The target is an RxLR effector candidate protein from Peronosporaceae.

Target sequence: MNWFFSPSSSSASATVPRNVQLSASTPQGRSAPSQDDASQHKKRGNDYFKLKNYEAAIREYSFGIDEKPTATLYSNRSAAYCALGQFQSAREDADEAIKLDPEWAKTYSRKGKALYGLAMYKKAADAYARGLELCLRGALGEAQQRDKEME

Starting binder sequence: MEEKLKELLELVPKFFEALDQPDEDEHKGGDSSSPHPPSPSSSTTSKYRKIAKDLLKELKEFKK

Computed backbone of the complex, before any changes:
Amino acid sequence: MNWFFSPSSSSASATVPRNVQLSASTPQGRSAPSQDDASQHKKRGNDYFKLKNYEAAIREYSFGIDEKPTATLYSNRSAAYCALGQFQSAREDADEAIKLDPEWAKTYSRKGKALYGLAMYKKAADAYARGLELCLRGALGEAQQRDKEME
Amino acid sequence: MEEKLKELLELVPKFFEALDQPDEDEHKGGDSSSPHPPSPSSSTTSKYRKIAKDLLKELKEFKK
């Protein structure tokens, strides 16, 4: 008897389990030109701002904030709101920028300008004074410490 | 008194505008040039420091 019990045509049995085909799990992104989406929205918003298209600028800054809320994006959106005369929205965005970077003098200037537009002059003076105090503190050469180390 | 405050409130943002010099992406061009970052000019800083002190002093007089 030559059945040798050949385990069946042994061969090709089988087949490579197709699961191994998941080599696609290899991260295909090892080449990495990286452009942060928030950074890209900031650039587009800045371009619209320069064209005085403040509504489009606000839209782009808002997309950037949705991706990564940063003090810079809020500060820029505050400026665009001010240019449209929407001073309450500008004030709110300046406050958000201050929360994210309370040592950044420009954010207090954004708030002061919004408050001035709301005719809240003494509060505008308070915000500007805070910004000036930070400028004087920064002029002591502490700039390297303030790289927006982010949250 | 209030007119003076309003005049001051219109001056301060111009000071911040001058500090925020427009340097569109500037000098990062080819990396061939200098990796050395620009050093801040101390005479410019001294001028802005004096202006900031004067503005702050005026604003504080109105907060009182």

All structures and binding outcomes here are computer predictions, not measurements.

## Step 1: D20E

D20, on the binder's first helix, forms a salt bridge with the target's K106. The D20E variant's predicted binding parallels that of the baseline, which is the starting design. Glutamate keeps the bridge and also rests against K106, so the pairing seems to tolerate either acid. D20 stays.

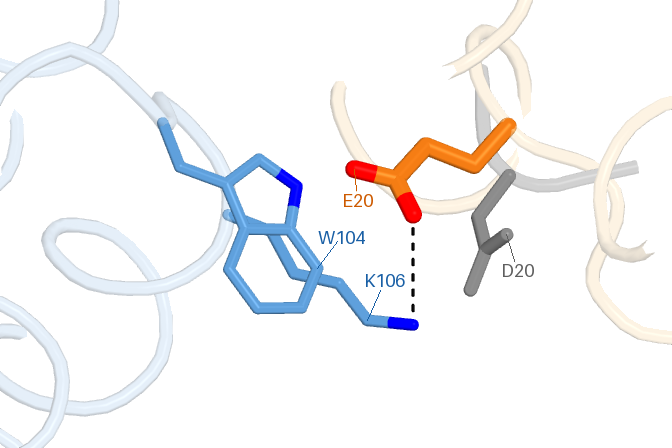
D20E beside target W104 and K106, with the old side chain in gray, the new one in orange and target residues in blue. In every panel, a dashed line is a polar contact in that particular model; a bond that most other predictions lack is treated as absent in the text.

## Step 2: L5I+V12K+D25N

On helix 1, L5 touches target Y121, V12 touches target Y128 and L132, and D25 has no stable contact. Together, these edits sharply weaken predicted affinity and are dropped. No reliable bound arrangement emerges. Placing a charged lysine against a nonpolar patch is a plausible cause, though it is not tested alone.

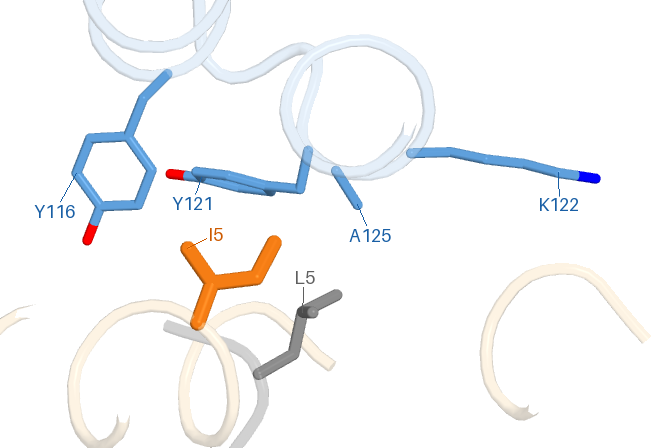
L5I with target Y116, Y121, K122 and A125.

## Step 3: P22L

P22, in helix 1, makes no lasting contact with the target. All told, the P22L variant is predicted to bind more strongly and becomes the baseline. L22 makes no lasting contact either, and binder L55 loosens its hold on target L132, so contacts do not explain the gain. Removing a proline may help the helix form.

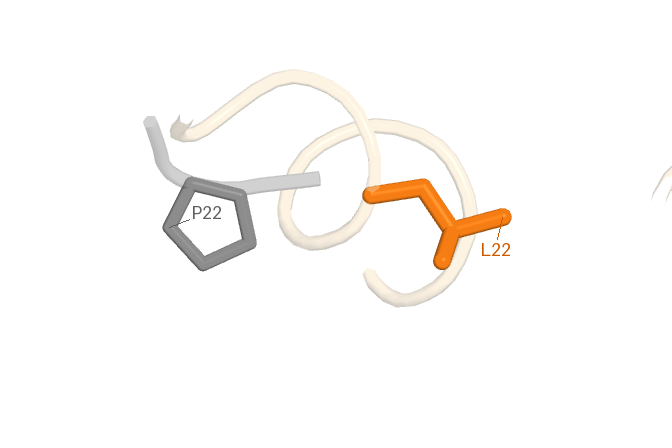
P22L, with the old binder overlaid on the new pose and no target residue near enough to draw.

## Step 4: E24G+S34A+K63L

E24 in helix 1 and S34 in the loop have no regular target partner, while K63 in helix 2 forms a salt bridge with target D126. In simulations of the complex, this variant is predicted to bind more favorably than the baseline, and all three edits carry forward.

L63 gives up the bridge but lies against both A125 and D126 of the target. G24 and A34 stay off the interface, and binder T45 slips from target L140. Extra nonpolar contact at position 63 may help, but the edits cannot be credited separately.

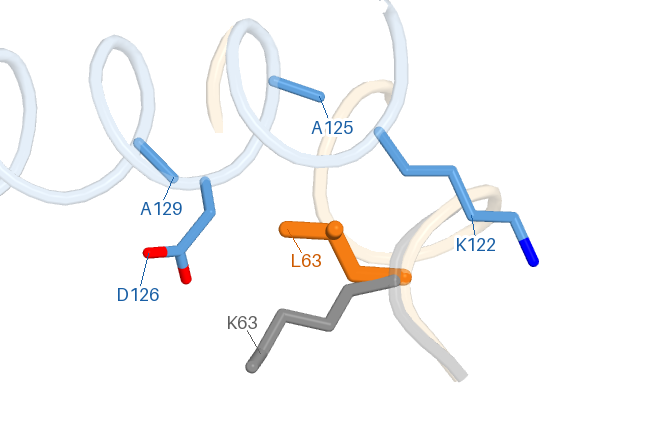
K63L with target K122, A125, D126 and A129.

## Step 5: F15H+E17Y+L56I

On helix 1, F15 touches target L132 and E17 grazes target K113. On helix 2, L56 spans target A129, L132 and E133. Put simply, the edited binder is expected to stick much less tightly, and the baseline stands.

The binder shifts, H15 and Y17 find no stable partners, and I56 trades A129 for L136. Although binder L55 regains L132, thinner nonpolar cover from position 15 and the loss of A129 may both be costly.

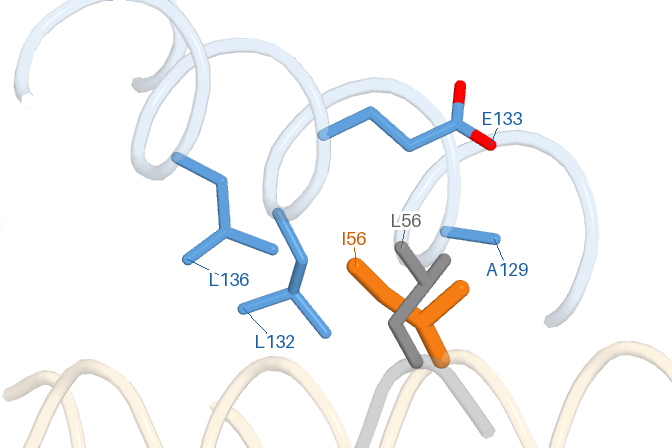
L56I with target A129, L132, E133 and L136.

## Step 6: A52I+L56M+K60R

Along helix 2, A52 touches target L136, L56 covers target A129, L132 and E133, and K60 forms a salt bridge with that E133. The variant's modelled binding underperforms the baseline, so it is set aside.

I52 reaches further, adding target L132 and C135, but the pose moves, M56 misses A129 and R60 loses the bridge. Extra bulk at position 52 may displace the helix from its other partners.

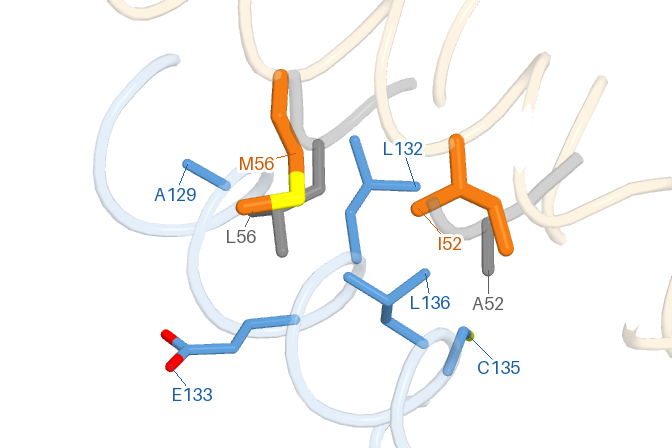
L56M+A52I with target A129, L132, E133, C135 and L136.

## Step 7: A18P+R49I+K53Q

A18 in helix 1 has no steady partner. In helix 2, R49 lies along target L136 and L140, and K53 touches that same L136. This combination lowers predicted affinity and is not kept.

I49 meets target A139 and L140, Q53 keeps L136, and P18 stays off the interface. The binder repositions, bringing its L22 against target N46, F49 and N76 while the bridge from binder D20 to target K106 breaks. Proline may distort helix 1, though the other edits could contribute.

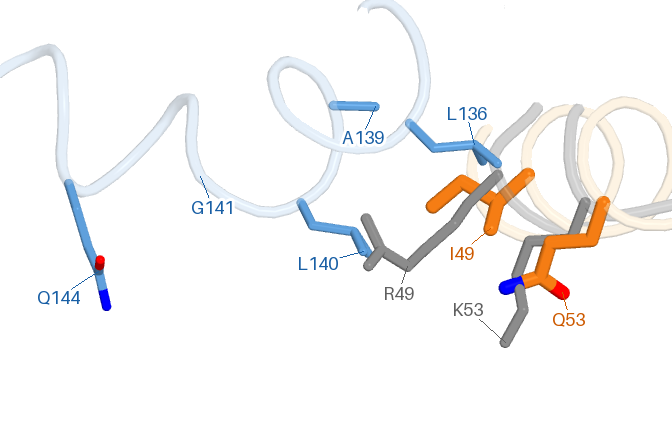
R49I+K53Q with target L136, A139, L140, G141 and Q144.

## Step 8: P13D+F16S+L56S

On helix 1, P13 touches target Y128, and F16 nestles among target A105, S109, G131 and L132. L56 on helix 2 covers target A129, L132 and E133. Overall, this variant is predicted to bind far more weakly and is discarded. It yields no trustworthy pose. Small polar or charged side chains probably cannot replace so much nonpolar surface.

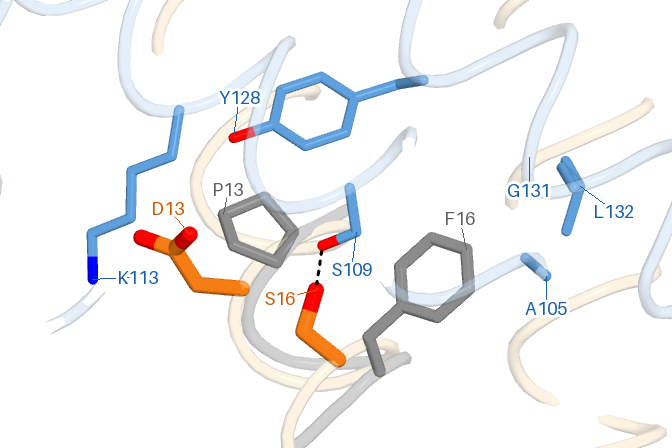
F16S+P13D with target A105, S109, K113, Y128, G131 and L132.

## Step 9: F15M+F16L+E17W

Of these helix 1 neighbors, F15 touches target L132, F16 occupies the site between target A105 and L132, and E17 brushes target K113. In simulations, the variant is predicted to bind less favorably than the baseline, which is retained.

M15 and W17 make no persistent contacts. L16 keeps target S109, G131 and L132 but loses A105. Nonpolar character alone seems insufficient here, and the reach of the phenylalanine rings may matter.

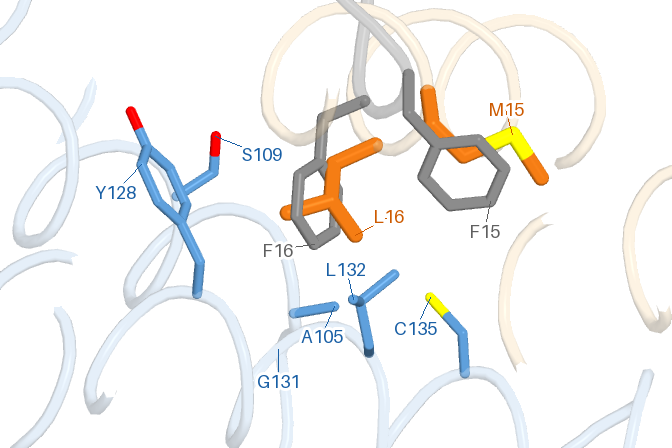
F16L+F15M with target A105, S109, Y128, G131, L132 and C135.

## Step 10: L55F+L56V+L63R

On helix 2, L55 skims target L132, L56 covers target A129, L132 and E133, and L63 meets target A125 and D126. These edits are expected to make the binder stick less tightly, and none is kept.

F55 settles against L132 and R63 forms a salt bridge with D126. In the shifted pose, binder T45 and R49 also engage target L140, the latter through a hydrogen bond to its backbone. However, V56 loses A129 and R63 loses A125, suggesting that covering these alanines matters more than the added contacts.

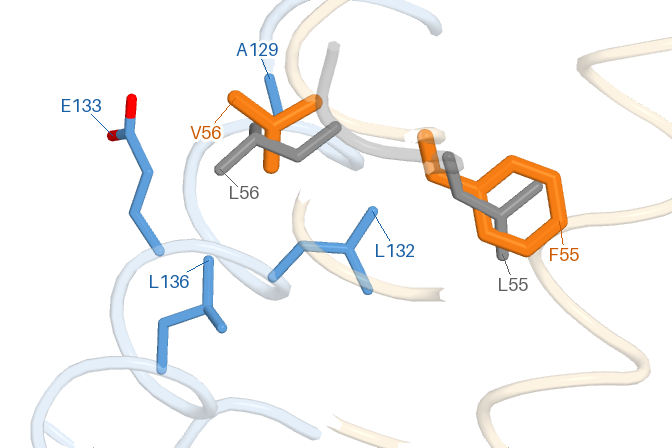
L56V+L55F with target A129, L132, E133 and L136.

## Step 11: L9I

L9, on helix 1, sits among target Y116, Y121, A124, A125 and Y128. The L9I variant's predicted binding falls far short of the baseline, so leucine stays.

I9 keeps the tyrosines but loses both alanines, and binder K6 leaves Y116. New contacts from binder T45 and R49 to target L140 do not compensate. This single edit points to shape: isoleucine branches closer to the backbone and apparently cannot fill the pocket as leucine does.

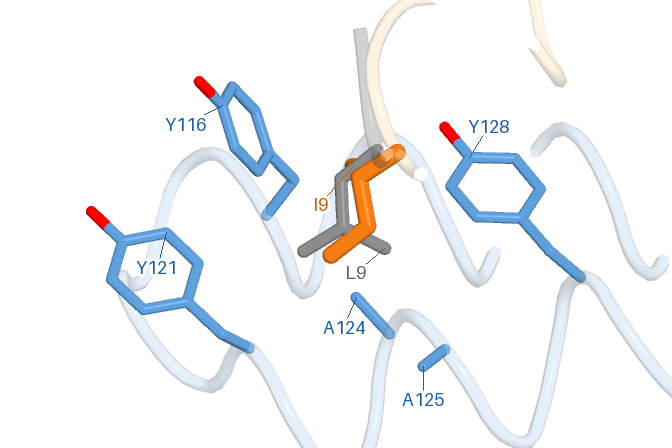
L9I with target Y116, Y121, A124, A125 and Y128.

## Step 12: L9Y+F16Y+T45L

On helix 1, L9 fills the target's tyrosine-lined pocket and F16 lies by target A105, S109, G131 and L132. T45 on helix 2 just reaches target L140. The combination weakens computed affinity and is dropped.

Y9 hydrogen bonds to the target backbone at Y121 and A125, and Y16 does so at Y128 and L132, while L45 remains marginal. The binder moves, bringing its F62 onto target Y121, K122 and A125, but its L5 and K6 lose their tyrosine partners. The larger side chains may pry the start of helix 1 away.

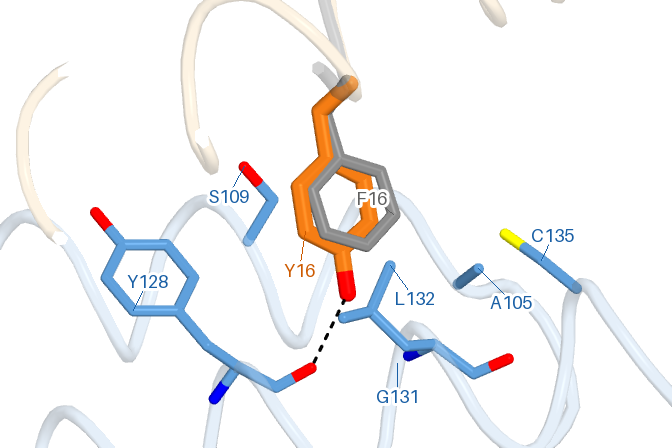
F16Y with target A105, S109, Y128, G131, L132 and C135.

## Step 13: F15V+F16I+L63H

F15 and F16 on helix 1 share target L132, with F16 extending to target A105, S109 and G131. L63 on helix 2 meets target A125 and D126. All told, the variant is expected to bind much more weakly, and the baseline holds.

In an altered pose, V15 only grazes L132, and H63 leaves its partners for target K122. I16 keeps the old contacts and adds target C135, so lost contact at position 16 is not the explanation. Weaker anchoring at 15 and 63 may be, as may the lower helix preference of valine and isoleucine.

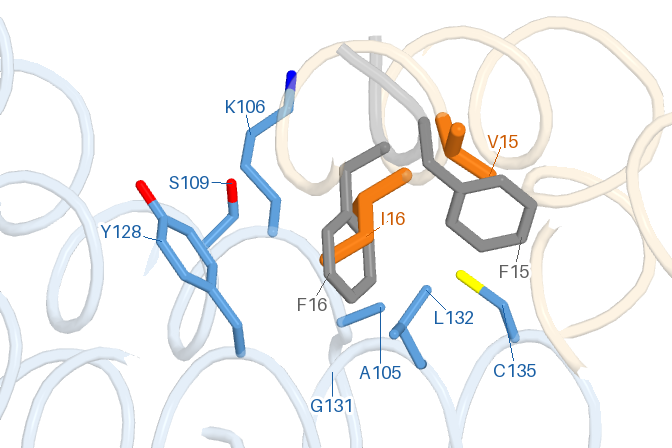
F16I+F15V with target A105, K106, S109, Y128, G131, L132 and C135.

## Step 14: L19R

L19, on helix 1, rests against target C135. In simulations, the L19R variant is predicted to bind less favorably than the baseline and is not adopted. R19 still touches C135, while the pose shifts and binder L55 gains target L132. Arginine finds no salt bridge, so the likely cost is an unpaired charge at a site better suited to leucine.

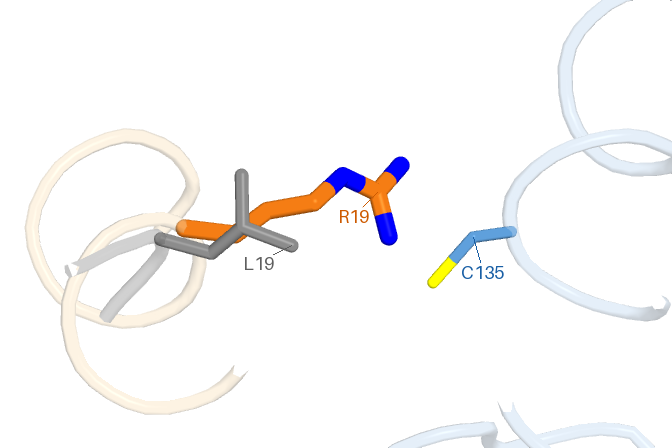
L19R with target C135.

## Step 15: V12L+F15L+K53R

On helix 1, V12 touches target Y128 and L132, and F15 shares L132. K53 on helix 2 touches target L136. Put simply, the edited binder is predicted to stick about as before, and the baseline is unchanged.

L12 keeps both partners, L15 and R53 make only glancing contact, and binder D20 settles against target K106. These conservative swaps seem tolerated together, suggesting that full contact from position 15 is not essential.

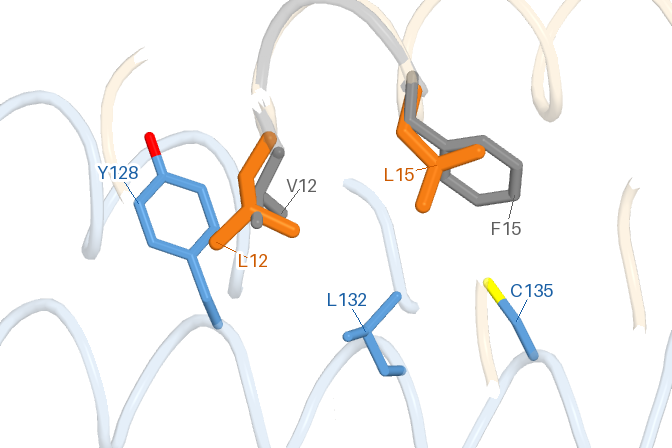
V12L+F15L with target Y128, L132 and C135.

## Step 16: P38L+T44E+T45A

P38 in the loop and T44 in helix 2 have no lasting target contact, and neighboring T45 brushes target L140. The variant's modelled binding matches the baseline, which stays. L38 and E44 remain unengaged, and A45 skims target L140 and A143. These positions probably lie too far out for such edits to matter much.

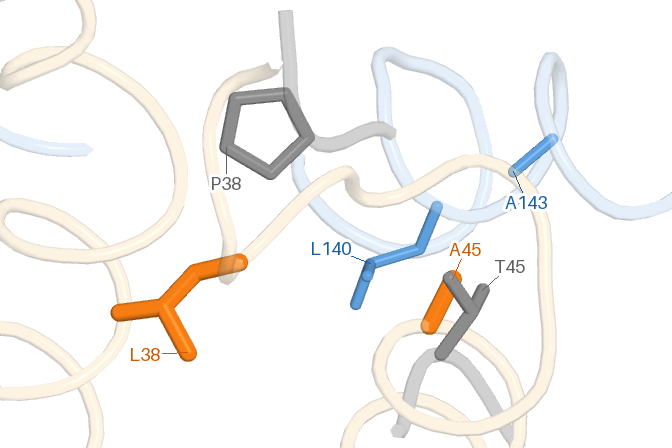
T45A+P38L with target L140 and A143.

## Step 17: K6R+S42A+R49Y

K6 on helix 1 touches target Y116 and Y121, loop residue S42 has no stable partner, and R49 on helix 2 meets target L136 and L140. These edits leave predicted affinity essentially as it is and are not carried forward.

As the pose shifts, R6 retains only Y121, A42 grazes target D147, Y49 adds target G141 and Q144, and binder T45 meets target A143. The extra contacts at this edge may be worth little, or may be offset by the loss of Y116.

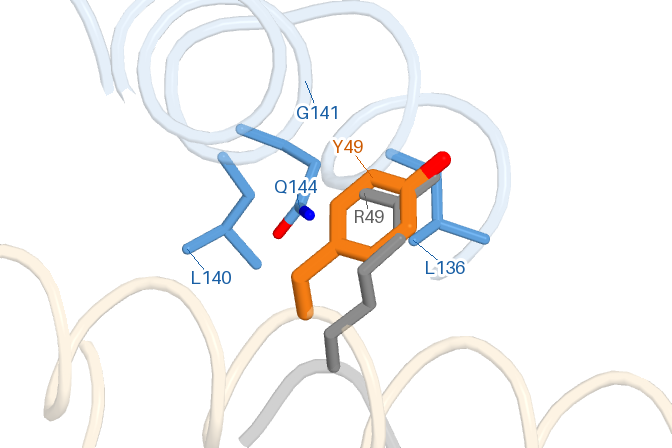
R49Y with target L136, L140, G141 and Q144.

## Step 18: K6R+P13I+P38L

On helix 1, K6 touches target Y116 and Y121, and P13 touches target Y128. P38 in the loop has no regular partner. Overall, this variant is predicted to bind more strongly and becomes the baseline, with all three edits kept.

R6 holds both tyrosines, I13 spans Y116 and Y128, and L38 stays off the interface. The pose adjusts, with binder V12 leaving target L132 and binder F16 leaving target A105. Since K6R and P38L each appear in an earlier neutral combination, P13I is the likeliest contributor, though it is never isolated. It adds nonpolar contact and restores a backbone hydrogen bond donor within the helix.

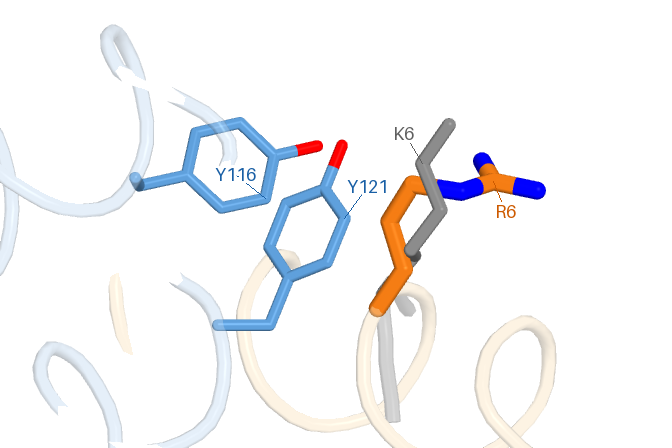
K6R with target Y116 and Y121.

## Step 19: A52S+L56M+L59Q

Along helix 2, A52 touches target L136, L56 covers target A129, L132 and E133, and L59 lies over target A125, Y128 and A129. In simulations, the variant is predicted to bind far less favorably than the baseline and is discarded.

The pose moves. S52 adds L132 and binder V12 regains it, but M56 keeps only A129, and Q59 merely brushes target A125 and D126. Binder K60 loses its salt bridge and binder L63 loses its partners. Making this face more polar probably releases the end of helix 2.

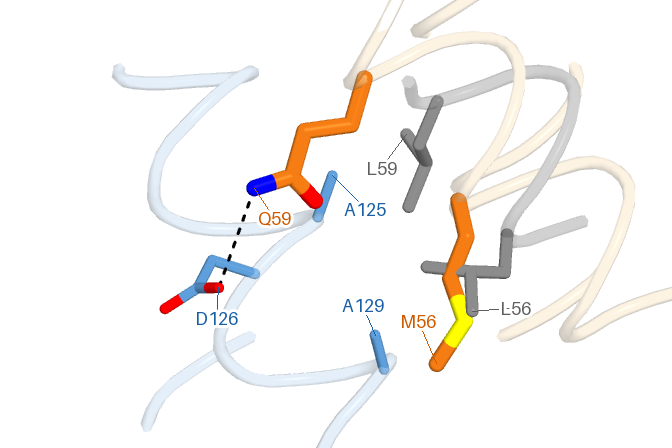
L56M+L59Q with target A125, D126 and A129, with the old binder overlaid on the new pose.

## The final design

The best design overall comes from step 18 and carries K6R+P13I+P22L+E24G+S34A+P38L+K63L. It has a confidently modelled interface and is predicted to bind far better than the starting design.

Final binder sequence: MEEKLRELLELVIKFFEALDQLDGDEHKGGDSSAPHPLSPSSSTTSKYRKIAKDLLKELKEFLK

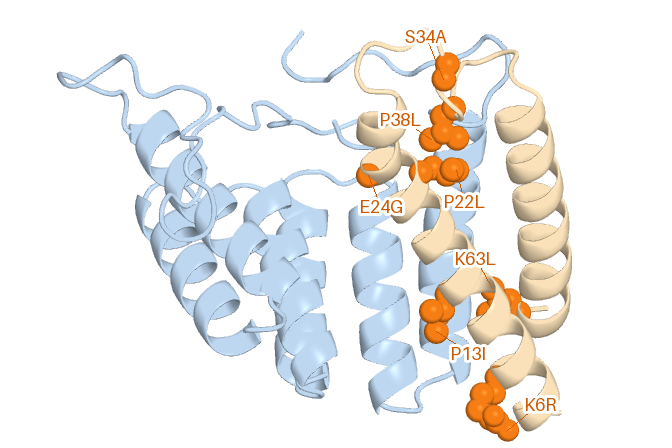
The whole final complex, with the target in pale blue, the binder in pale orange and side chains that differ from the start as orange spheres.

## What the target wants

The predictions favor two helices presenting well-fitted nonpolar side chains to the target's helical surface from Y116 to L136. On binder helix 1, the clearest preference is leucine at 9, in the pocket formed by target Y116, Y121, A124, A125 and Y128. Binder L5, valine or leucine at 12, and I13 cover the surrounding tyrosines. Phenylalanine is favored at 16, near target S109, G131 and L132, although its replacements are tested only in combinations. Leucine is favored over arginine at 19, and 15 appears to accept phenylalanine or leucine.

On binder helix 2, the predictions favor leucines at 56, 59 and 63, covering target A125, A129 and L132, with a small alanine at 52 against target L136. This evidence also comes from combined edits. Polar pairs border the nonpolar core in the final model: binder E10 hydrogen bonds to target Y116, while binder E17, D20 and K60 form salt bridges with target K113, K106 and E133, respectively.

The predictions argue against charged or small polar residues in the core, prolines within helix 1, and changes of shape that uncover the target's alanines. Extra hydrogen bonds or contacts around target L140 bring no evident predicted gain, so keeping the central side chains well seated comes first.